# Nanobody substitutions against an Undibacterium GNAT family N-acetyltransferase

Target sequence: MLPVLIQAESPDHPDARLLLAELSARLVLLTGDSGQSSFCASDVQQDGACFVVARNPQGVPLACAAIRPGGQQVAELKRMYARPGQPGVAAQVLGWLEQQALQWGYRQICLAVRHSNPRAIAFYRKHGYAAIAPFGKYTESNLSLCMGKLLLPDNGVA

Starting nanobody, numbered sequentially along the chain: QVQLQESGGGLVQAGGSLRLSCAASEHTSSINAVGWFRQAPGKEREFVAAINLAGDSTYYADSVKGRFTISRDNAKRTQYLQMSSLKPEDTAVYYCAASRWLIPSLEPGFYDYWGQGTQVTVSS

The predicted pose of the binder on its target:
Amino acid sequence: MLPVLIQAESPDHPDARLLLAELSARLVLLTGDSGQSSFCASDVQQDGACFVVARNPQGVPLACAAIRPGGQQVAELKRMYARPGQPGVAAQVLGWLEQQALQWGYRQICLAVRHSNPRAIAFYRKHGYAAIAPFGKYTESNLSLCMGKLLLPDNGVA
Amino acid sequence: QVQLQESGGGLVQAGGSLRLSCAASEHTSSINAVGWFRQAPGKEREFVAAINLAGDSTYYADSVKGRFTISRDNAKRTQYLQMSSLKPEDTAVYYCAASRWLIPSLEPGFYDYWGQGTQVTVSS
């Protein structure tokens, strides 16, 4: 696992814009839809939301993702992306956001992934996500698989 | 311990209706959703419908959307599945289930409590 530094920051930061543009281009190739219309910077300008960037010790941006309120005690995960050749960085970003969501009082994370993106589906299943009922705008379409994970308090260290 | 008890199954002709009921023996604050799964012979148990206890949000499998309606009577700790326009493909054992999840899982392994099941048979 490469050492990374994960920090909350604006999606409008130049590094964040670069990563988000790369994600959008990749999703167009994989699914035909960039996904960018479902997320904007104002989504993380509220309590219970953040956008994060992971960087190596030299300050090179490697990965990003966001959480935002997705309903009663549910956080929605958006814009998960890791650059190629960065093993384990996406998992570190996911774990960081899960802990942040738990600390903010969320009890579940939800997300949606296009069925045509099996690599992302496999990634989330590996990290304990399971199929859930469609939520929000995804109730009107079958293009996406909705997935979620119950967040359990860390009670083992004290 | 929460116990779930189904009732209302039976034999009905295609196009007919049935209402299933599921009563819980007690309330527990850790349960956030209740719902129904079904299992036809030789098939895996599959999600049918669920209702979130806090917000009245309902969820349906595509195969039953528009034909089945889930509802809940909180005072009686009872949920109902109104099944209309029944098809032979709806023939199965129907199981009531309860989950700690807020948005319910489609996968039976994430439900903590189960009823014993009630048979629904739809004849052609």
């Amino acid at each position: 696992m490469l050492p990374v530094l994960i920090q909350a920051e604006s999606p409008d930061h130049p590094d964040a814009r670069l990563l988000l543009a790369e994600l959008s281009a990749r999703l167009v190739l994989l699914t035909g839809d960039s996904g960018q219309s479902s997320f904007c910077a104002s989504d993380v300008q509220q309590d219970g939301a953040c956008f994060v960037v992971a960087r190596n010790p030299q300050g090179v941006p490697l990965a990003c993702a966001a959480i935002r309120p997705g309903g009663q005690q549910v956080a929605e995960l958006k814009r998960m992306y890791a650059r190629p050749g960065q093993p384990g960085v996406a998992a570190q970003v996911l774990g960081w956001l899960e802990q942040q969501a738990l600390q903010w009082g969320y009890r579940q994370i939800c997300l949606a992934v296009r069925h045509s993106n099996p690599r992302a589906i496999a990634f989330y299943r590996k990290h304990g996500y399971a199929a859930i009922a469609p939520f929000g705008k995804y109730t009107e379409s079958n293009l996406s698989l909705c997935m979620g994970k119950l967040l359990l308090p860390d009670n083992g260290v004290a | 311990q929460v116990q779930l008890q189904e009732s209302g199954g039976g034999l009905v002709q295609a196009g007919g209706s049935l209402r299933l009921s599921c009563a819980a023996s007690e309330h527990t604050s850790s349960i956030n959703a209740v719902g129904w799964f079904r299992q036809a012979p030789g098939k895996e148990r599959e999600f049918v419908a669920a209702i979130n206890l806090a917000g009245d949000s309902t969820y349906y499998a595509d195969s039953v959307k528009g034909r089945f309606t889930i509802s809940r009577d909180n005072a009686k700790r009872t949920q109902y599945l109104q099944m209309s326009s029944l098809k032979p493909e709806d023939t199965a054992v129907y199981y009531c289930a309860a989950s700690r999840w807020l948005i319910p899982s489609l996968e039976p392994g994430f439900y903590d409590y189960w009823g014993q099941g009630t048979q629904v048979t739809v004849s052609s």

All structures and outcomes here are computed predictions, with none measured in the laboratory.

## 1. Leu102Asn

The binder's Leu102, in CDR3, rests against target Gln73 and Val74, and its backbone hydrogen-bonds to target Gln108. What does asparagine do here?

Result: Predicted binding is weaker, so the starting design remains the template. Asn102 keeps the Val74 and Gln108 contacts but trades Gln73 for a hydrogen bond to the target's Gln72 backbone. A polar amide probably covers Val74 less favorably than leucine.

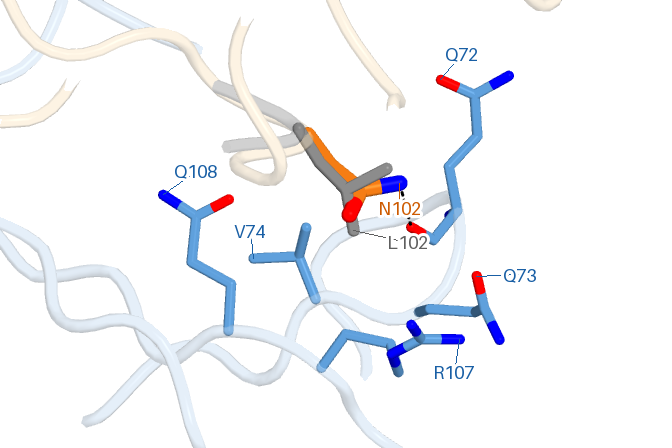
Leu102Asn near target Gln72, Gln73, Val74 and Gln108, with the old side chain gray, the new one orange and target residues blue. These views use one predicted model apiece and draw its polar contacts as dashes; the text goes by what most predictions agree on, which may be fewer bonds.

## 2. Asn32Gln

In the binder's CDR1, Asn32 only grazes target Arg107. Does the longer glutamine make a difference?

Result: The substitution is predicted to be tolerated, and the template stays. Gln32 lies more fully against Arg107, but this peripheral contact seems to count for little.

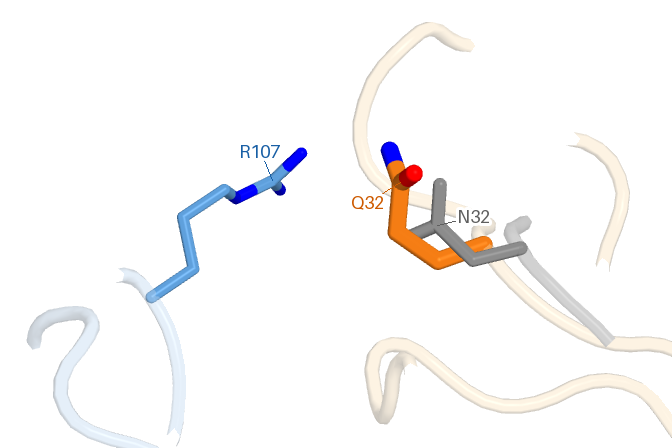
Asn32Gln beside target Arg107.

## 3. Tyr59Ile and Arg100Val

The binder's Tyr59, in CDR2, touches target Ala133, while Arg100, in CDR3, leans on target Leu150. How do two branched hydrocarbon side chains compare?

Result: This mutant is set aside with weaker predicted binding. Ile59 touches Ala133 and Pro134, and Val100 still meets Leu150, though binder Leu106 loses Ala133. The contacts do not clearly explain the decline, and neither substitution is isolated.

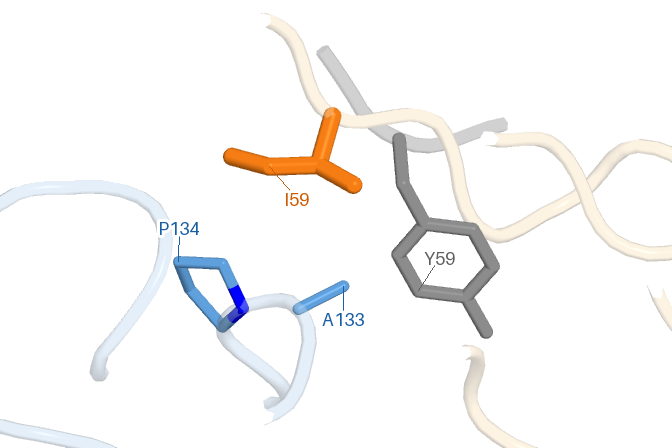
Tyr59Ile beside target Ala133 and Pro134.

## 4. Leu106Ile and Tyr111Trp

In the binder's CDR3, Leu106 forms a backbone hydrogen bond with target Ala131 and lies along Ala131, Ile132 and Ala133. Binder Tyr111 has no consistent target contact. What follows from changing both?

Result: Predicted binding is stronger, and this mutant becomes the template. Ile106 keeps the hydrogen bond but loses Ile132, binder Ile103 loses Ala133, and Trp111 makes no lasting contact. These changes do not account for the gain, which could come from either substitution.

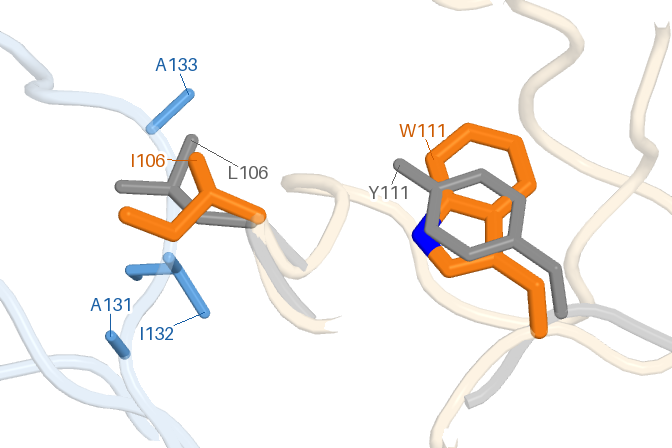
Leu106Ile and Tyr111Trp, shown with target Ala131, Ile132 and Ala133.

## 5. Pro104Ala

The binder's Pro104, in CDR3, pairs with target Ala133 through a backbone hydrogen bond. What happens without the proline ring?

Result: The substitution is predicted to be advantageous and joins the template. Ala104 preserves the bond. Binder Ile103 regains Ala133 as Ile106 loses it, and Tyr59 reaches target Pro134. Freed from proline's constraint, the loop may settle more comfortably against the target.

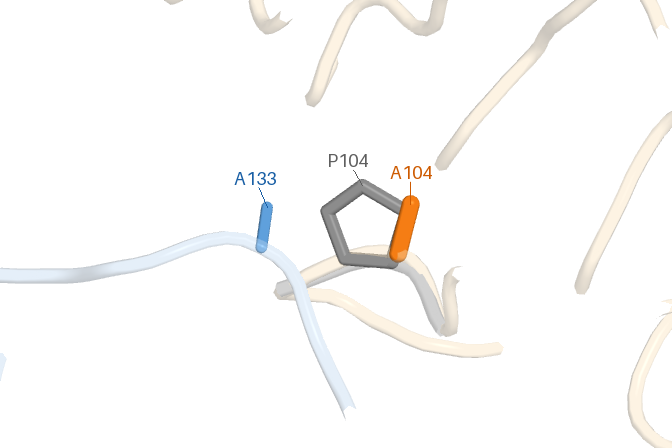
Pro104Ala beside target Ala133.

## 6. Leu102Phe, Ile106Lys and Phe110Thr

Binder Leu102 covers target Gln73 and Val74, Ile106 sits on Ala131, and Phe110, also in CDR3, touches Ala130. How does this triple mutant fare?

Result: Predicted binding is much weaker, and the template stands. Phe102 adds target Arg107, Lys106 shifts its side chain to Ile132, and Thr110 hardly reaches Ala130. The backbone bonds survive, so possible causes include extra bulk at 102, a charge on nonpolar surface and lost aromatic cover at 110.

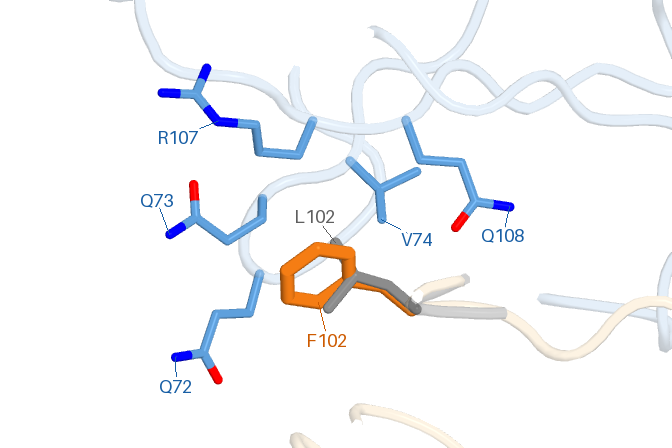
Leu102Phe among target Gln72, Gln73, Val74, Arg107 and Gln108.

## 7. Gly55Phe, Leu102Ile and Ile106Leu

The binder's Gly55, in CDR2, makes no regular target contact. Leu102 meets target Gln73 and Val74, and Ile106 meets Ala131. What comes of adding a ring and swapping these two isomers?

Result: With stronger predicted binding, this mutant is the new template. Phe55 lies over target Gly71, Gln72 and Val74, and neighboring binder Ala54 touches Gln72. Ile102 adds Arg107, while the restored Leu106 again spans Ala131 to Ala133. Broader packing is a plausible reason, though no one substitution can be credited.

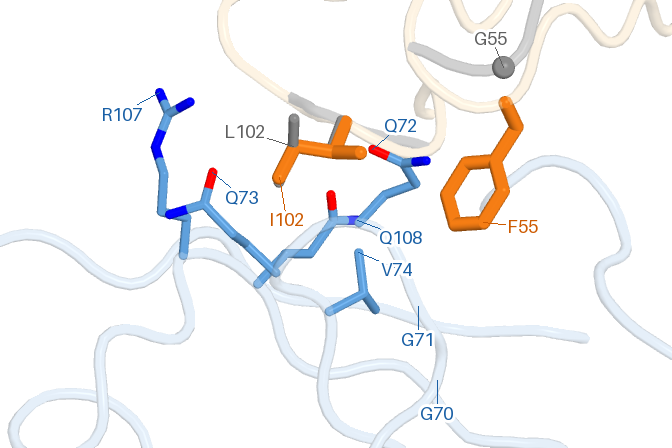
Gly55Phe and Leu102Ile near target Gly71, Gln72, Gln73, Val74 and Arg107.

## 8. Tyr59Phe

Binder Tyr59 now touches target Ala133 and Pro134. Does its hydroxyl matter?

Result: Predicted binding is essentially unchanged, and the template keeps tyrosine. Phe59 makes the same contacts, suggesting that the hydroxyl contributes little.

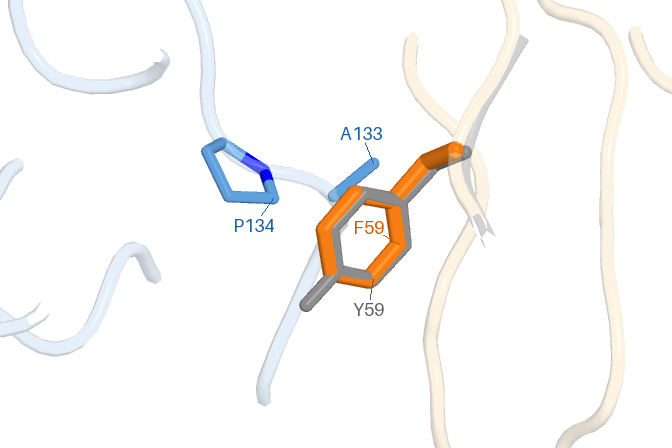
Tyr59Phe beside target Ala133 and Pro134.

## 9. Ser105Thr, Leu106Asp and Glu107Gln

In the binder's CDR3, Ser105 and Glu107 both hydrogen-bond to the target's Ala131 backbone, with Leu106 packed between them. Glu107 also touches Ala130 and forms a salt bridge with Arg125 on a target helix. What is the effect of changing all three?

Result: The combination is predicted to be severely damaging and is dropped. No reliable bound arrangement emerges. Glutamine cannot form the salt bridge, aspartate would put charge against nonpolar residues, and threonine might crowd the backbone, so several causes are possible.

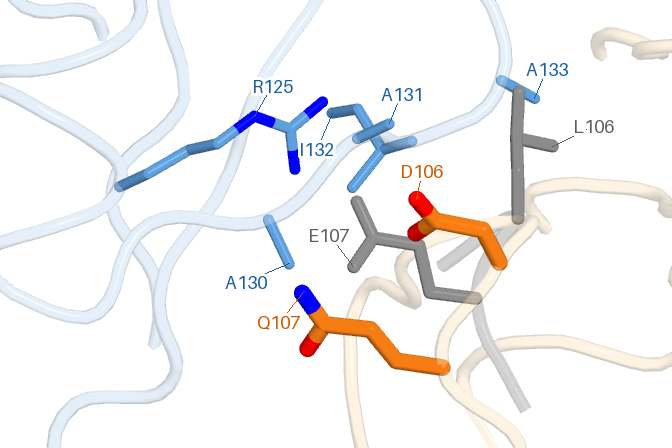
Leu106Asp and Glu107Gln with target Arg125 and Ala130 through Ala133.

## 10. Arg100Met and Ile103Asn

Binder Arg100 touches target Leu150. Ile103, in CDR3, nestles among target Val74, Cys110, Ile132, Ala133 and Phe135, with a backbone bond to Gln108. How do methionine and asparagine serve here?

Result: The template is retained, as predicted binding is far weaker and the mutant's placement is uncertain. A polar amide in the hydrophobic pocket around 103 is a likely problem, although Met100 may contribute.

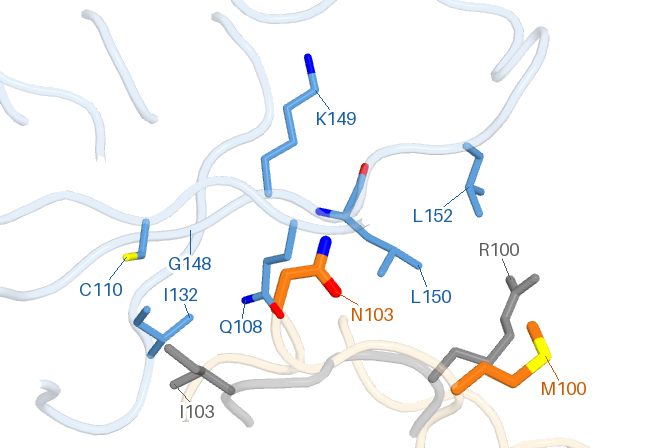
Arg100Met and Ile103Asn overlaid on the template's pose, near target Gln108, Cys110, Ile132 and Leu150.

## 11. Phe55Tyr, Ile102Arg and Ser105Met

Binder Phe55 and Ile102 share target Val74, and Ile102 also meets Gln73 and Arg107. Binder Ser105 bonds to the target's Ala131 backbone. What do three larger side chains do?

Result: They are predicted to be strongly damaging together and are not kept. The complex cannot be modelled with confidence. Arg102 could repel target Arg107, and Met105 lacks serine's hydrogen-bonding hydroxyl. The part played by Tyr55 is unknown.

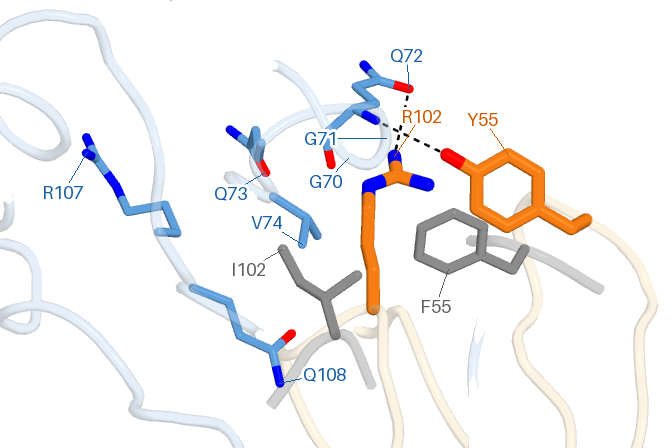
Phe55Tyr and Ile102Arg near target Gly71, Gln72, Gln73, Val74 and Arg107.

## 12. Ser30Gly and Tyr59Thr

The binder's Ser30, in CDR1, just brushes target Arg107, and Tyr59 covers Ala133 and Pro134. What if both shrink?

Result: The pair is predicted to be tolerated, leaving the template as it is. Gly30 has no persistent contact, and Thr59 keeps only Ala133. Position 59 apparently needs no ring, which casts some suspicion on Val100 in mutant 3.

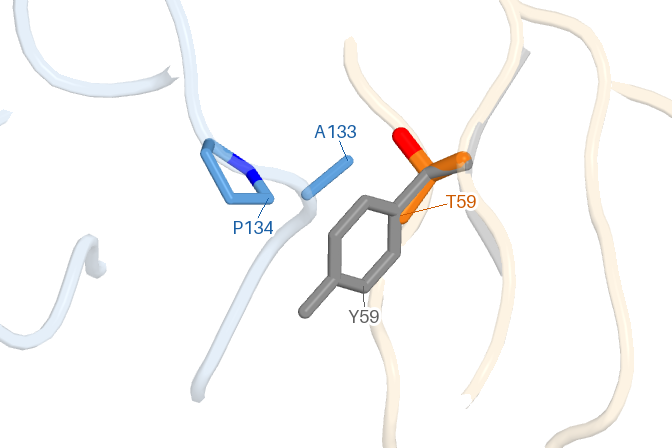
Tyr59Thr beside target Ala133 and Pro134.

## 13. Trp101Leu, Ile102Leu and Leu106Glu

The binder's Trp101, in CDR3, spreads across target Ile132 and the strand residues Gly148, Lys149 and Leu150. Ile102 meets target Gln73, Val74 and Arg107, and Leu106 follows Ala131 to Ala133. How does this set compare?

Result: Predicted binding is much weaker, with no dependable pose, so the template is unchanged. Losing the broad indole ring and placing a carboxylate by Ile132 could both undermine nonpolar packing.

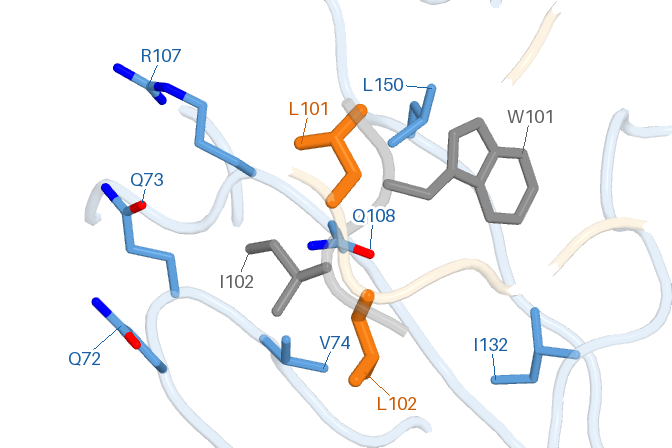
Trp101Leu and Ile102Leu with target Gln73, Val74, Arg107, Ile132 and Leu150.

## 14. Trp101Leu and Ile102Leu

Binder Trp101 covers target Ile132 and Gly148 to Leu150, while Ile102 touches Gln73, Val74 and Arg107. What do these two substitutions do with Leu106 left in place?

Result: They are predicted to be highly damaging and are discarded. Leu101 touches only target Gln108 and Leu150, and Leu102 loses Arg107. A new backbone bond from binder Ala54 to Gln72 does not appear to compensate. This mutant does have a defined pose, suggesting that Glu106 adds to the disruption in mutant 13.

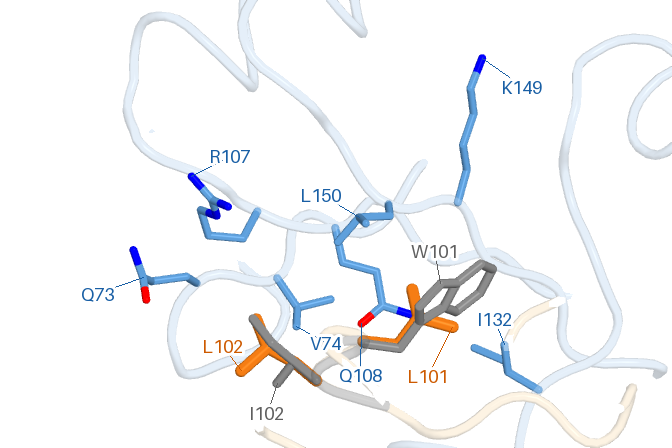
Trp101Leu and Ile102Leu with target Val74, Arg107, Gln108, Ile132, Lys149 and Leu150.

## 15. Tyr59Thr, Leu106Trp and Glu107Ser

Binder Tyr59 touches target Ala133 and Pro134, Leu106 lines Ala131 to Ala133, and Glu107 pairs with Arg125. What is expected when all three are replaced?

Result: Predicted binding is far weaker, no trustworthy complex emerges, and the template holds. Since Thr59 is tolerated in mutant 12, the likelier causes are tryptophan's bulk at 106, the missing salt bridge, or both.

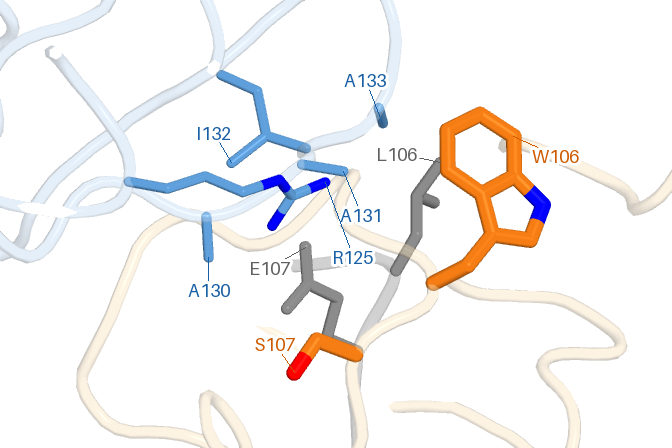
Leu106Trp and Glu107Ser overlaid on the template's pose, near target Arg125 and Ala130 through Ala133.

## 16. Trp101Arg, Ile103Val and Leu106Lys

Binder Trp101, Ile103 and Leu106 all touch target Ile132, with Trp101 extending to Lys149 and Leu150, and Ile103 to Val74, Cys110 and Phe135. How do two basic residues and a shorter branch perform?

Result: This mutant is predicted to bind much more weakly and is passed over. Its position on the target is unresolved. Two positive charges probably suit the largely nonpolar surface poorly, and valine may underfill the pocket.

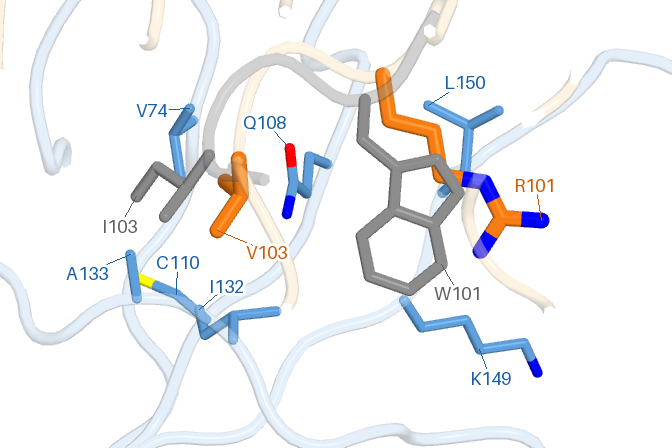
Trp101Arg and Ile103Val overlaid on the template's pose, near target Val74, Cys110, Ile132, Lys149 and Leu150.

## 17. Arg100Lys and Glu107Gln

Binder Arg100 rests on target Leu150, and Glu107 engages Arg125, Ala130 and Ala131. What follows when each gives way to a similarly sized relative?

Result: The pair is predicted to be very damaging, leaves the docking uncertain and is not adopted. Lysine preserves its position's charge whereas glutamine does not, pointing to the lost Arg125 salt bridge. Every mutant lacking Glu107 fares badly, although each carries other substitutions.

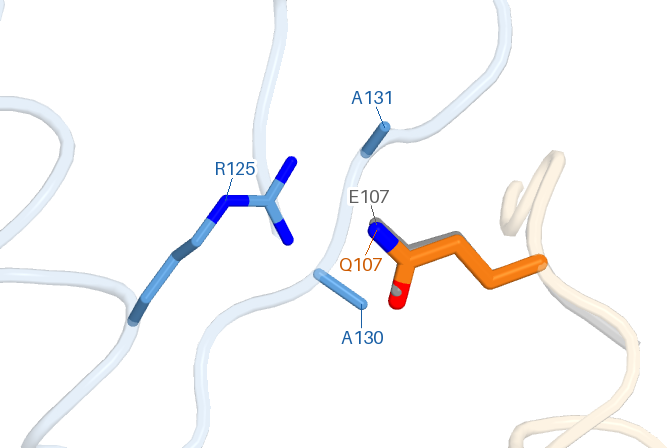
Glu107Gln overlaid on the template's pose, near target Arg125, Ala130 and Ala131.

## 18. Trp101Leu

Binder Trp101 reaches from target Ile132 across Gly148, Lys149 and Leu150. What does leucine do as the only substitution?

Result: Predicted binding is weaker, and the template keeps tryptophan. Leu101 touches just target Gln108 and Leu150. Binder Ile102 gains Gln72, but Ile103 loses Val74 and Cys110, so the indole probably both covers the strand and helps seat Ile103. The decline is smaller than in mutant 14, which favors isoleucine over leucine at 102, at least alongside Leu101.

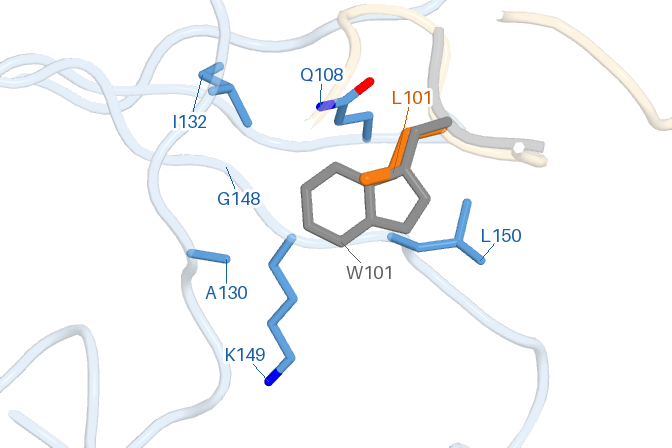
Trp101Leu with target Gln108, Ile132, Gly148, Lys149 and Leu150.

## The final design and what the target favors

The best design is mutant 7, which differs from the start by Gly55Phe, Leu102Ile, Pro104Ala and Tyr111Trp. Its interface is modelled with confidence, and its predicted binding is far stronger than the starting nanobody's.

Final sequence: QVQLQESGGGLVQAGGSLRLSCAASEHTSSINAVGWFRQAPGKEREFVAAINLAFDSTYYADSVKGRFTISRDNAKRTQYLQMSSLKPEDTAVYYCAASRWIIASLEPGFWDYWGQGTQVTVSS

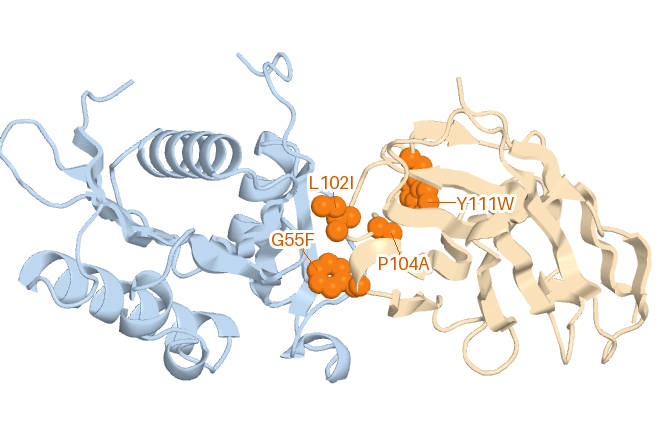
The whole final complex, with the target pale blue, the binder pale orange and side chains that differ from the start as orange spheres.

The predictions favor an interface carried by CDR3, combining nonpolar packing with backbone hydrogen bonds to target Gln108, Ala131 and Ala133. In the binder, they favor a broad tryptophan at 101 over the target's Gly148 to Leu150 strand, a compact hydrophobe at 102, and alanine over proline at 104.

Evidence from combined substitutions supports isoleucine in the pocket at binder position 103, serine at 105, leucine or isoleucine at 106, and glutamate at 107 opposite target Arg125. It also supports keeping Arg100 and Phe110, and placing a ring at 55 beside target Val74. Binder positions 30, 32 and 59 appear more permissive, and the role of Trp111 remains unexplained.

The changes to avoid, according to the predictions, are shrinking binder Trp101, putting polar or charged side chains at 102, 103 or 106, and removing the negative charge at 107.